The target was tail protein X from Aliarcobacter.

Target sequence: MFKYTVTQNTTLDKVIYQFYKNLDDFKVILEANPLLKNKVILEVGDVVNLPILEKKQEVKVKRLWD

Starting antibody Fv, numbered sequentially along each chain: VH: QVQLVQSGAEVKKPGASVKVSCKASGYTFTDMYIHWVRQAPGQRLEWMGWINPENGETRYSQKFQDRVTITRDTSTTTAYMELSSLRSEDTAVYYCALGGFFGAFGGLYIWGQGTMVTVSS VL: DIVMTQSPDSLAVSLGERATINCKSSQSLYDSKIGLNLLAWYQQKPGQPPNLLIYWADVRASGVPDRFSGSGSGTDFTLTISSLQAEDVAVYYCHQGYSETWTFGGGTKVEIK

Computed backbone of the complex, before any changes:
Amino acid sequence: MFKYTVTQNTTLDKVIYQFYKNLDDFKVILEANPLLKNKVILEVGDVVNLPILEKKQEVKVKRLWD
Amino acid sequence: QVQLVQSGAEVKKPGASVKVSCKASGYTFTDMYIHWVRQAPGQRLEWMGWINPENGETRYSQKFQDRVTITRDTSTTTAYMELSSLRSEDTAVYYCALGGFFGAFGGLYIWGQGTMVTVSS
Amino acid sequence: DIVMTQSPDSLAVSLGERATINCKSSQSLYDSKIGLNLLAWYQQKPGQPPNLLIYWADVRASGVPDRFSGSGSGTDFTLTISSLQAEDVAVYYCHQGYSETWTFGGGTKVEIK
């Protein structure tokens, strides 16, 4: 579970898109953020919970300092 | 605080054009689409189009597509709606409004104060 | 364009009584990608811009009193004012944000009986 603290007024869908690069799991992420459900505009200091959603993403590029 | 402030009322003759401005403040300008909606006296709300202020991409209602142009200036955090070839039935209040980044909220949650445009011969 | 049909066109309700407004869309507003209905409700008082009440069919916007509630899914939606107050006299609009081109319902005028 990652957490992001808002630094400028924005919207939840923008934060989700910036982190995940898509909105495919929007509802799951909304459920992880019940305090934000009614806040169309996120304000400075709001905390966004960003759950880890990659179900079989354990493939890592092995990079020794690449 | 998030705010949209529109330019003042306009009186136009048929065949002219009008350009209404919408100054945004209190949020990151490129994070939210700006929509334009009009309302003729005693009539329903009519959606005109949106702009993505990040890249300038627009979509217009089929009704207005050949007469409306929506633009933005990111340096002044201002959006503009221009309606050409005005007719008397274009007499209305014109609003700008904010709808999220990708429209995932499906709604318009901050509205400008409205700009009355009167088209009279 | 998605056609939005509201009923009734007007409604007179006694103070403290329930007001119910219906909205029907010409196609489903459920977005399977985000798992939500892209239906909103607005209140508009004379001489003022519209004010967002409900989005995602049933979520109250911040600052909206608890007496306002939304319900429904797909093509059939309802706005309910559980106990009408004097300040609730207004025109109410439903609105779809599902397609690239957005549309409003025809409005419902709510009055005190």

All structures and binding changes described here were computational predictions, not experimental observations.

## Design 1: VH 101 and 102

With F to D at position 101 and F to W at position 102 of VH, predicted affinity fell sharply from the starting baseline. Both phenylalanines had hydrogen-bonded through their backbones to target D13, while F101 rested against target K14 and Y17, and F102 against Y17 and L23. The mutant could not be placed reliably. An aspartate near D13 may have been repelled, though the bulkier tryptophan could also have contributed.

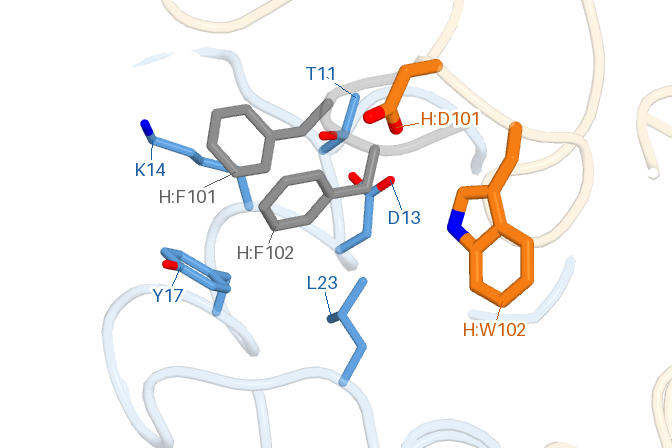
VH F to D at 101 and F to W at 102, overlaid on the earlier pose near target D13, K14, Y17 and L23, with old side chains gray, new ones orange and target residues blue. The close-ups each come from a single predicted structure, whose polar contacts are dashed; the discussion ignores those that don't recur across predictions.

## Design 2: VH 27 and 101

Mutating Y to F at position 27 and F to R at position 101 of VH greatly reduced predicted binding. Y27 had touched target N9, but the mutant's pose was too uncertain to follow that contact. Arginine may have suited position 101 poorly because it brought positive charge toward target K14.

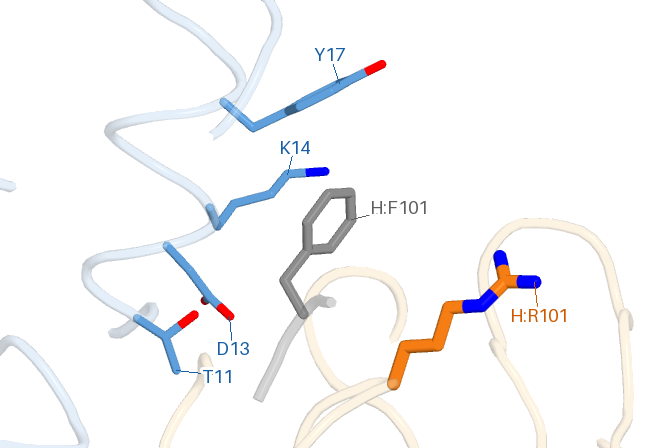
VH F to R at 101, overlaid on the earlier pose near target D13, K14 and Y17.

## Design 3: VL 60 and 62

Introducing R to F at position 60 and S to D at position 62 of VL left predicted binding about level. Position 60 kept its backbone hydrogen bond to target N38, an interaction that needs no particular side chain. D62 lost the serine's backbone bond to N38 and only grazed the target, at little apparent cost. The baseline stayed.

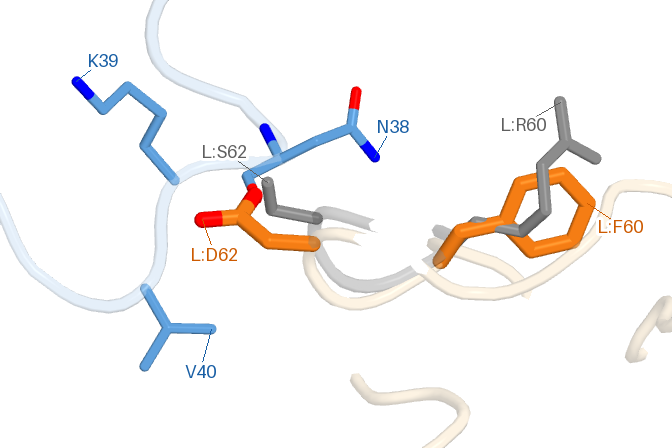
VL R to F at 60 and S to D at 62, near target N38 and K39.

## Design 4: VH 27 and VL 34

With Y to F at position 27 of VH and I to L at position 34 of VL, the modelled interface bound much like the baseline, which was retained. These conservative mutations preserved their respective contacts with target N9 and F26, although VH F101 slipped off target Y17. The tolerance of F27 here pointed to R101 as the likelier problem in design 2.

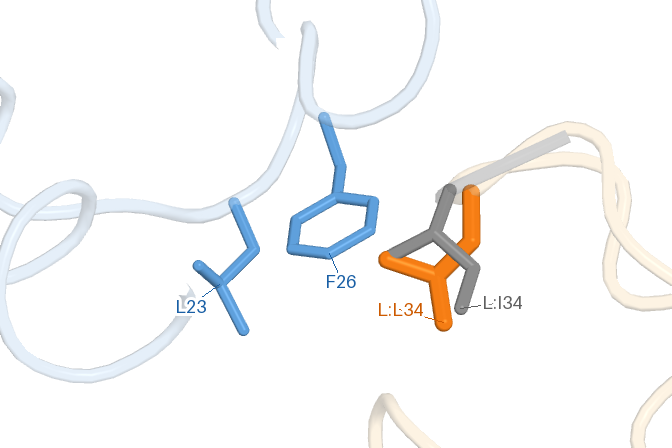
VL I to L at 34 near target L23 and F26, with the old binder overlaid on the new pose.

## Design 5: VH 31 and 109

The net result of D to S at position 31 and Y to V at position 109 of VH was essentially unchanged predicted binding. S31 still touched target K14 but gave up the aspartate's salt bridge to it and hydrogen bond to T10. V109, like the tyrosine, contacted target V40 and I41. The lost polar bonds may have been worth little, as is common where water competes for them. Neither mutation was kept.

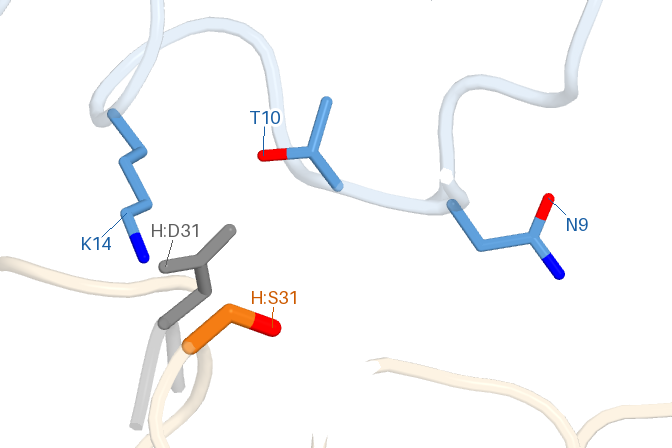
VH D to S at 31, near target T10 and K14.

## Design 6: VL 34 and 36

All told, I to P at position 34 with L to I at position 36 of VL was predicted to bind more weakly. Both original residues had leaned on target F26, and no dependable pose emerged without them. Proline restricts the backbone and isoleucine branches close to it, so either might have distorted this loop.

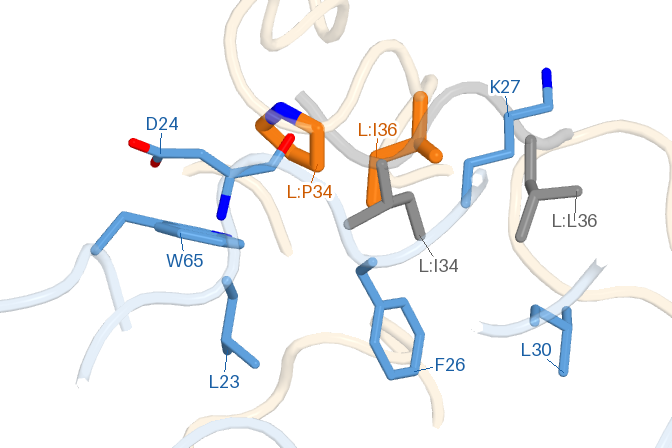
VL I to P at 34 and L to I at 36, near target F26 and L30.

## Design 7: VH 101 and VL 56

With F to N at position 101 of VH and W to Y at position 56 of VL, predicted affinity decreased. F101 had covered target K14 and Y17, and W56 target F26 and L30. Both replacements offered less nonpolar surface, a plausible cause, but the uncertain pose left the new contacts unknown.

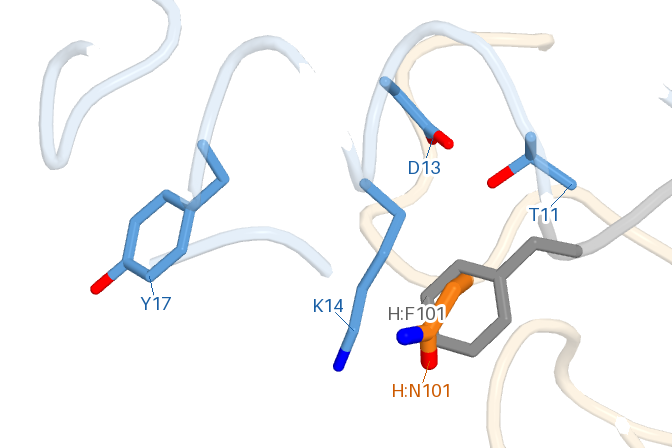
VH F to N at 101, near target D13, K14 and Y17.

## Design 8: VH 102 and VL 37

Mutating F to V at position 102 of VH and N to Y at position 37 of VL greatly improved predicted binding, and this design became the baseline. V102 kept the backbone bond to target D13 but no longer reached Y17 or L23. Its neighbour F101 gained a backbone bond to target T11 and packing against D13, so the smaller residue may have let the loop settle. VL position 37 made no stable target contact before or after, although an indirect contribution remained possible.

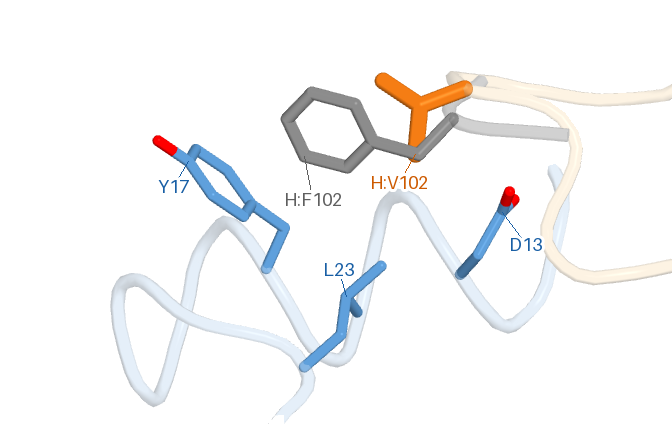
VH F to V at 102, near target D13, Y17 and L23.

## Design 9: VL 55 and 56

Introducing Y to N at position 55 and W to Y at position 56 of VL gave much looser predicted binding and no trustworthy pose. Y55 had hydrogen-bonded to the backbone of target K37 and lain against N38 and V40. Shrinking it together with W56 probably removed too much aromatic surface from this side of the interface.

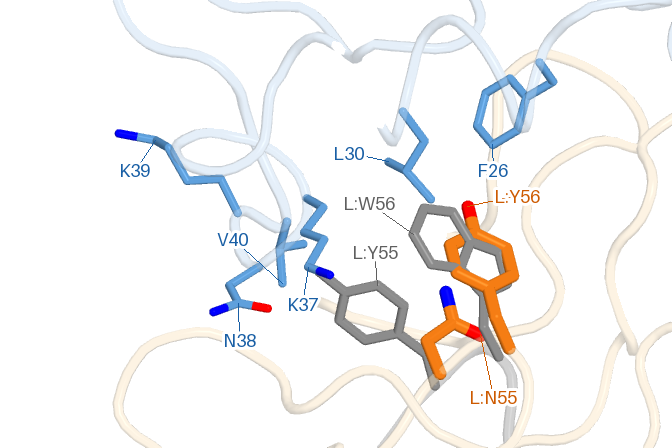
VL Y to N at 55 and W to Y at 56, near target F26, L30, K37 and V40.

## Design 10: VH 27 and VL 34

With Y to L at position 27 of VH and I to W at position 34 of VL, the modelled interface bound far worse. L27 nearly lost touch with target N9. W34 kept the contact with target F26 and added packing and a hydrogen bond at L23, but VH F101 and G103 lost their backbone bonds to target T11 and D13, respectively. The larger side chain may have gained local contacts by displacing more valuable ones.

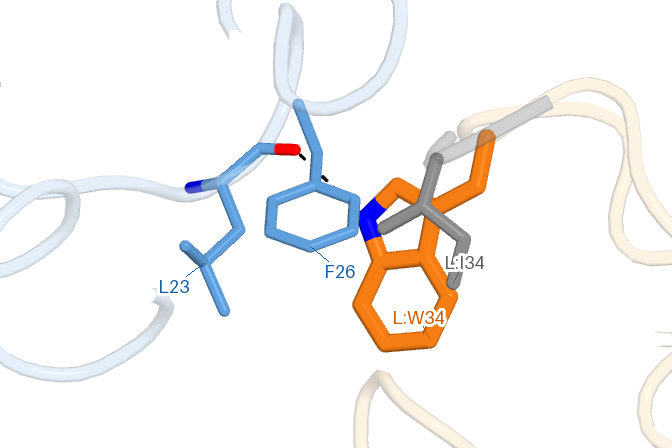
VL I to W at 34, near target L23 and F26.

## Design 11: VH 32 and 102

The result of M to F at position 32 and V to F at position 102 of VH was much poorer predicted binding. F32 added target I41 to the methionine's contacts with T10 and T11, and F102 regained Y17 and L23. However, VH F101 lost its bond to target T11 and its packing on D13 and Y17. This echoed design 8 in reverse, suggesting that a ring at 102 hindered its neighbour, though F32 could have shared the blame.

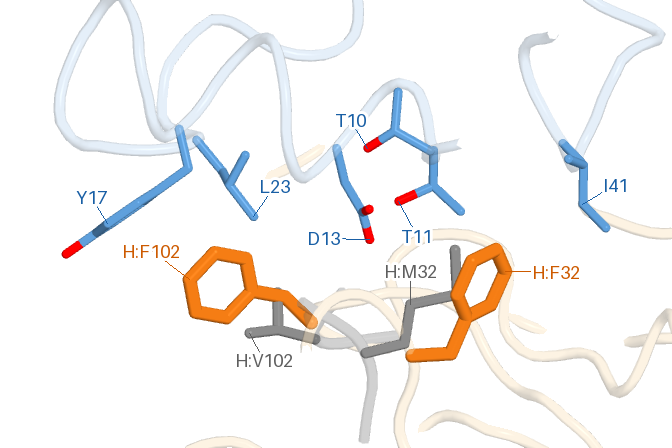
VH M to F at 32 and V to F at 102, near target T11, Y17, L23 and I41.

## Design 12: VH 32 and 109

Overall, M to Q at position 32 with Y to F at position 109 of VH was predicted to bind more strongly, and both entered the baseline. Glutamine exchanged the methionine's packing on target T10 and T11 for a hydrogen bond to T11. F109 kept target V40 and I41 and also reached T11. Threonine carries both a hydroxyl and a methyl group, so one polar and one nonpolar partner plausibly suited it.

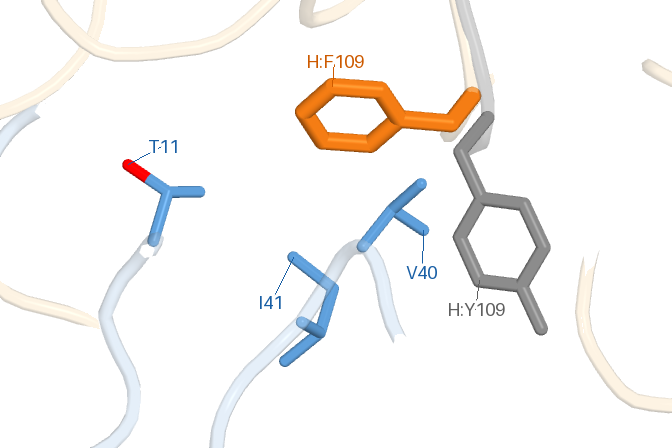
VH Y to F at 109, near target T11, V40 and I41.

## Design 13: VH 101 and 102

With F to W at position 101 and V to L at position 102 of VH, predicted affinity increased, giving a new baseline. W101 preserved the contacts with target D13, K14 and Y17 using a broader ring. L102 reached target Y17 and L23, which valine had missed, without stripping contacts from its neighbour. Both backbone bonds to D13 survived, although VL L36 drew away from target F26. Either mutation, or both, could have supplied the gain.

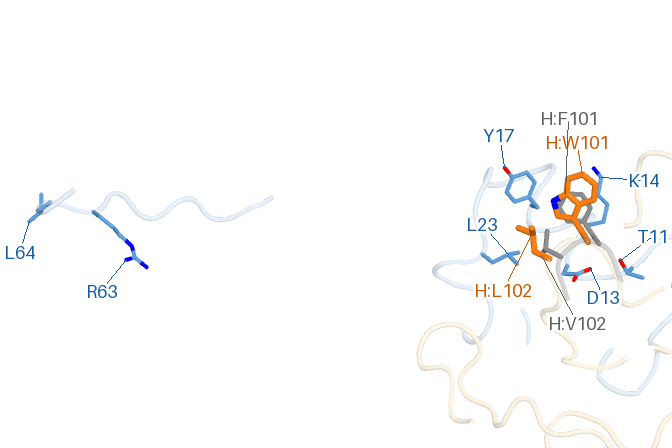
VH F to W at 101 and V to L at 102, near target D13, K14, Y17 and L23.

## Design 14: VH 100 and 105

Mutating G to N at position 100 and F to L at position 105 of VH reduced predicted binding sharply. N100 pressed against target T11 and D13, which glycine had only skimmed, while L105 kept V40 but lost D13. VH W101 also lost its packing on D13, and VH V2 and Y27 left target N9. A side chain at 100 may have wedged the partners apart.

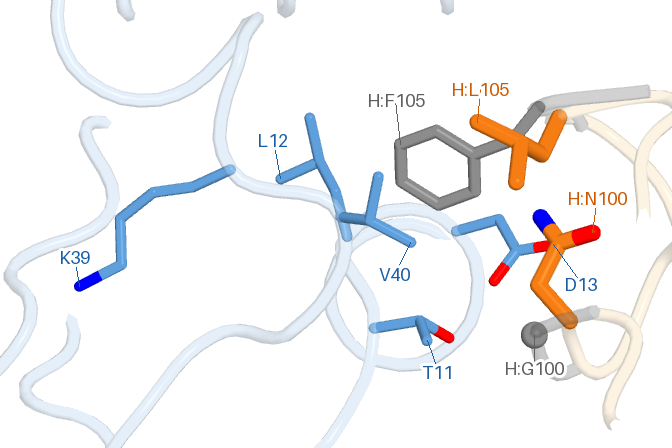
VH G to N at 100 and F to L at 105, near target T11, D13 and V40.

## Design 15: VH 103 and VL 36

Introducing G to L at position 103 of VH and L to M at position 36 of VL gave far weaker predicted binding, with no well-defined pose. L36 had only brushed target L30, whereas the G103 backbone had bonded to target D13. Glycine permits turns that other residues resist, making its loss the more plausible cause.

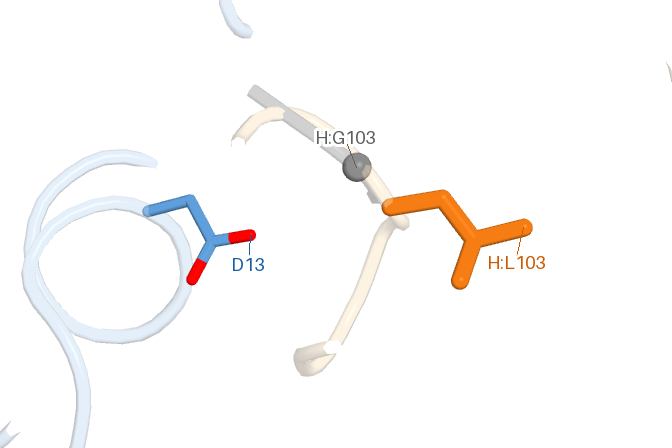
VH G to L at 103, near target D13.

## Design 16: VH 101 and 103

With W to M at position 101 and G to K at position 103 of VH, the modelled interface bound much worse. M101 retained only target K14, losing D13 and Y17, and K103 contacted target W65 instead of D13. VH positions 101, 103 and 104 all lost their backbone bonds to D13, suggesting that the loop's grip had come undone.

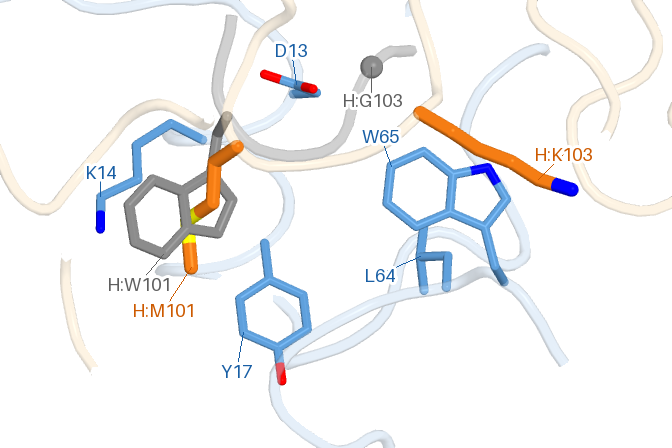
VH W to M at 101 and G to K at 103, near target D13, K14, Y17 and W65.

## Design 17: VH 28 and VL 55

The outcome of T to A at position 28 of VH and Y to W at position 55 of VL was much poorer predicted binding. Alanine lost the threonine's hydrogen bond to target Q8. Tryptophan touched target N38 and V40 but lost the tyrosine's bond to the K37 backbone. Both mutations removed a hydroxyl that had probably helped position the binder, and the salt bridge from VL K33 to target D24 also disappeared.

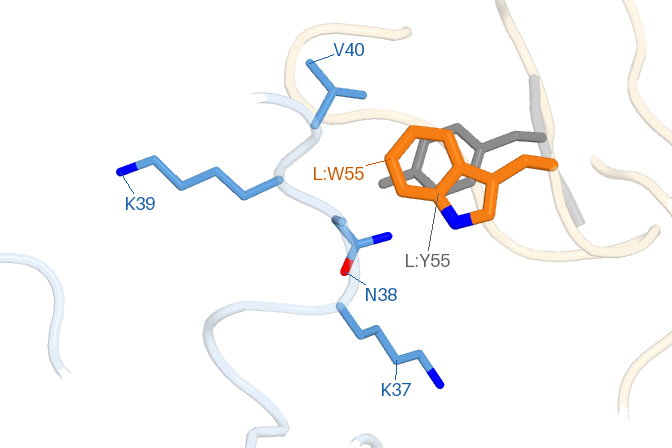
VL Y to W at 55, near target K37, N38 and V40.

## Design 18: VH 102 and 110

Taken together, L to I at position 102 and I to L at position 110 of VH were predicted to bind far more weakly. I102 kept target D13 and L23 but missed Y17, position 110 lost a marginal contact with target I41, and VL K33 lost its salt bridge to target D24. These changes did not fully explain so large a drop, since V102 had also missed Y17 in a favorable design.

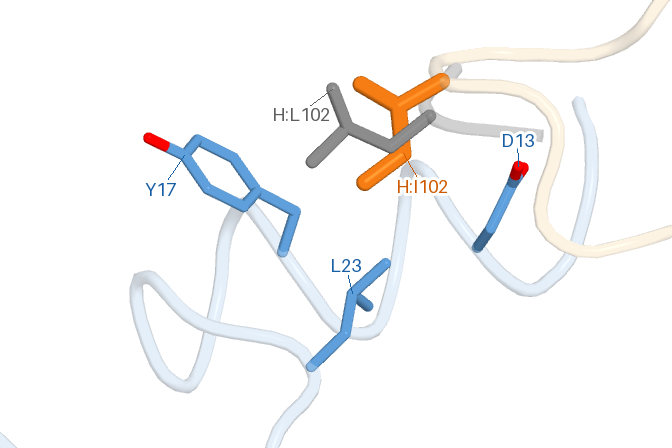
VH L to I at 102, near target D13, Y17 and L23.

## The best design

Design 13 was the best overall, with a confidently modelled interface and far stronger predicted binding than the start. It carried Q32, W101, L102 and F109 in VH and Y37 in VL.

Final sequence: VH: QVQLVQSGAEVKKPGASVKVSCKASGYTFTDQYIHWVRQAPGQRLEWMGWINPENGETRYSQKFQDRVTITRDTSTTTAYMELSSLRSEDTAVYYCALGGWLGAFGGLFIWGQGTMVTVSS VL: DIVMTQSPDSLAVSLGERATINCKSSQSLYDSKIGLYLLAWYQQKPGQPPNLLIYWADVRASGVPDRFSGSGSGTDFTLTISSLQAEDVAVYYCHQGYSETWTFGGGTKVEIK

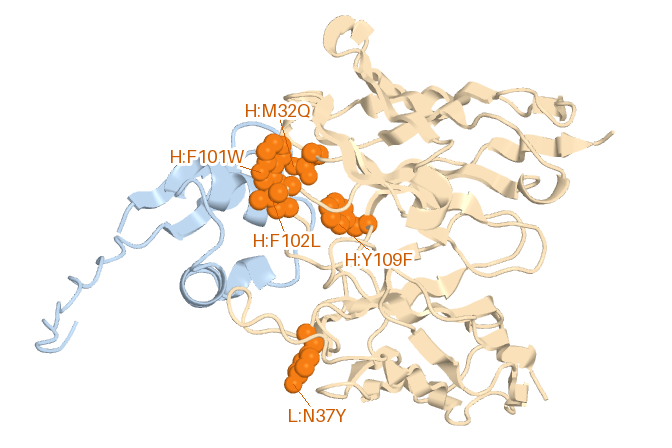
The final complex, with the target pale blue, the binder pale orange and side chains that differ from the start as orange spheres.

## What the target wanted

Because mutations came in pairs, individual preferences remained inferences. The predictions favored a VH loop whose backbone, from 101 to 104, hydrogen-bonded to target D13, with glycines retained at 100 and 103. They favored a large aromatic at VH 101 against target K14 and Y17, and leucine at 102 against Y17 and L23. Target T11 was well served by polar VH Q32, and the hydrophobic V40 and I41 by VH F109, with F105 also covering V40.

Around this core, the predictions favored keeping VH T28 for target Q8, an aromatic at VH 27 for target N9, VL Y55 for the target K37 backbone, VL W56 for target F26 and L30, and isoleucine or leucine at VL 34 for target F26. VL Y37 accompanied the largest predicted gain without steadily touching the target, while VH 31 and VL 60 and 62 appeared tolerant.

The predictions argued against nonaromatic residues at VH 101, rings at VH 102, and added bulk that won local contacts while disturbing the loop's hold on target D13.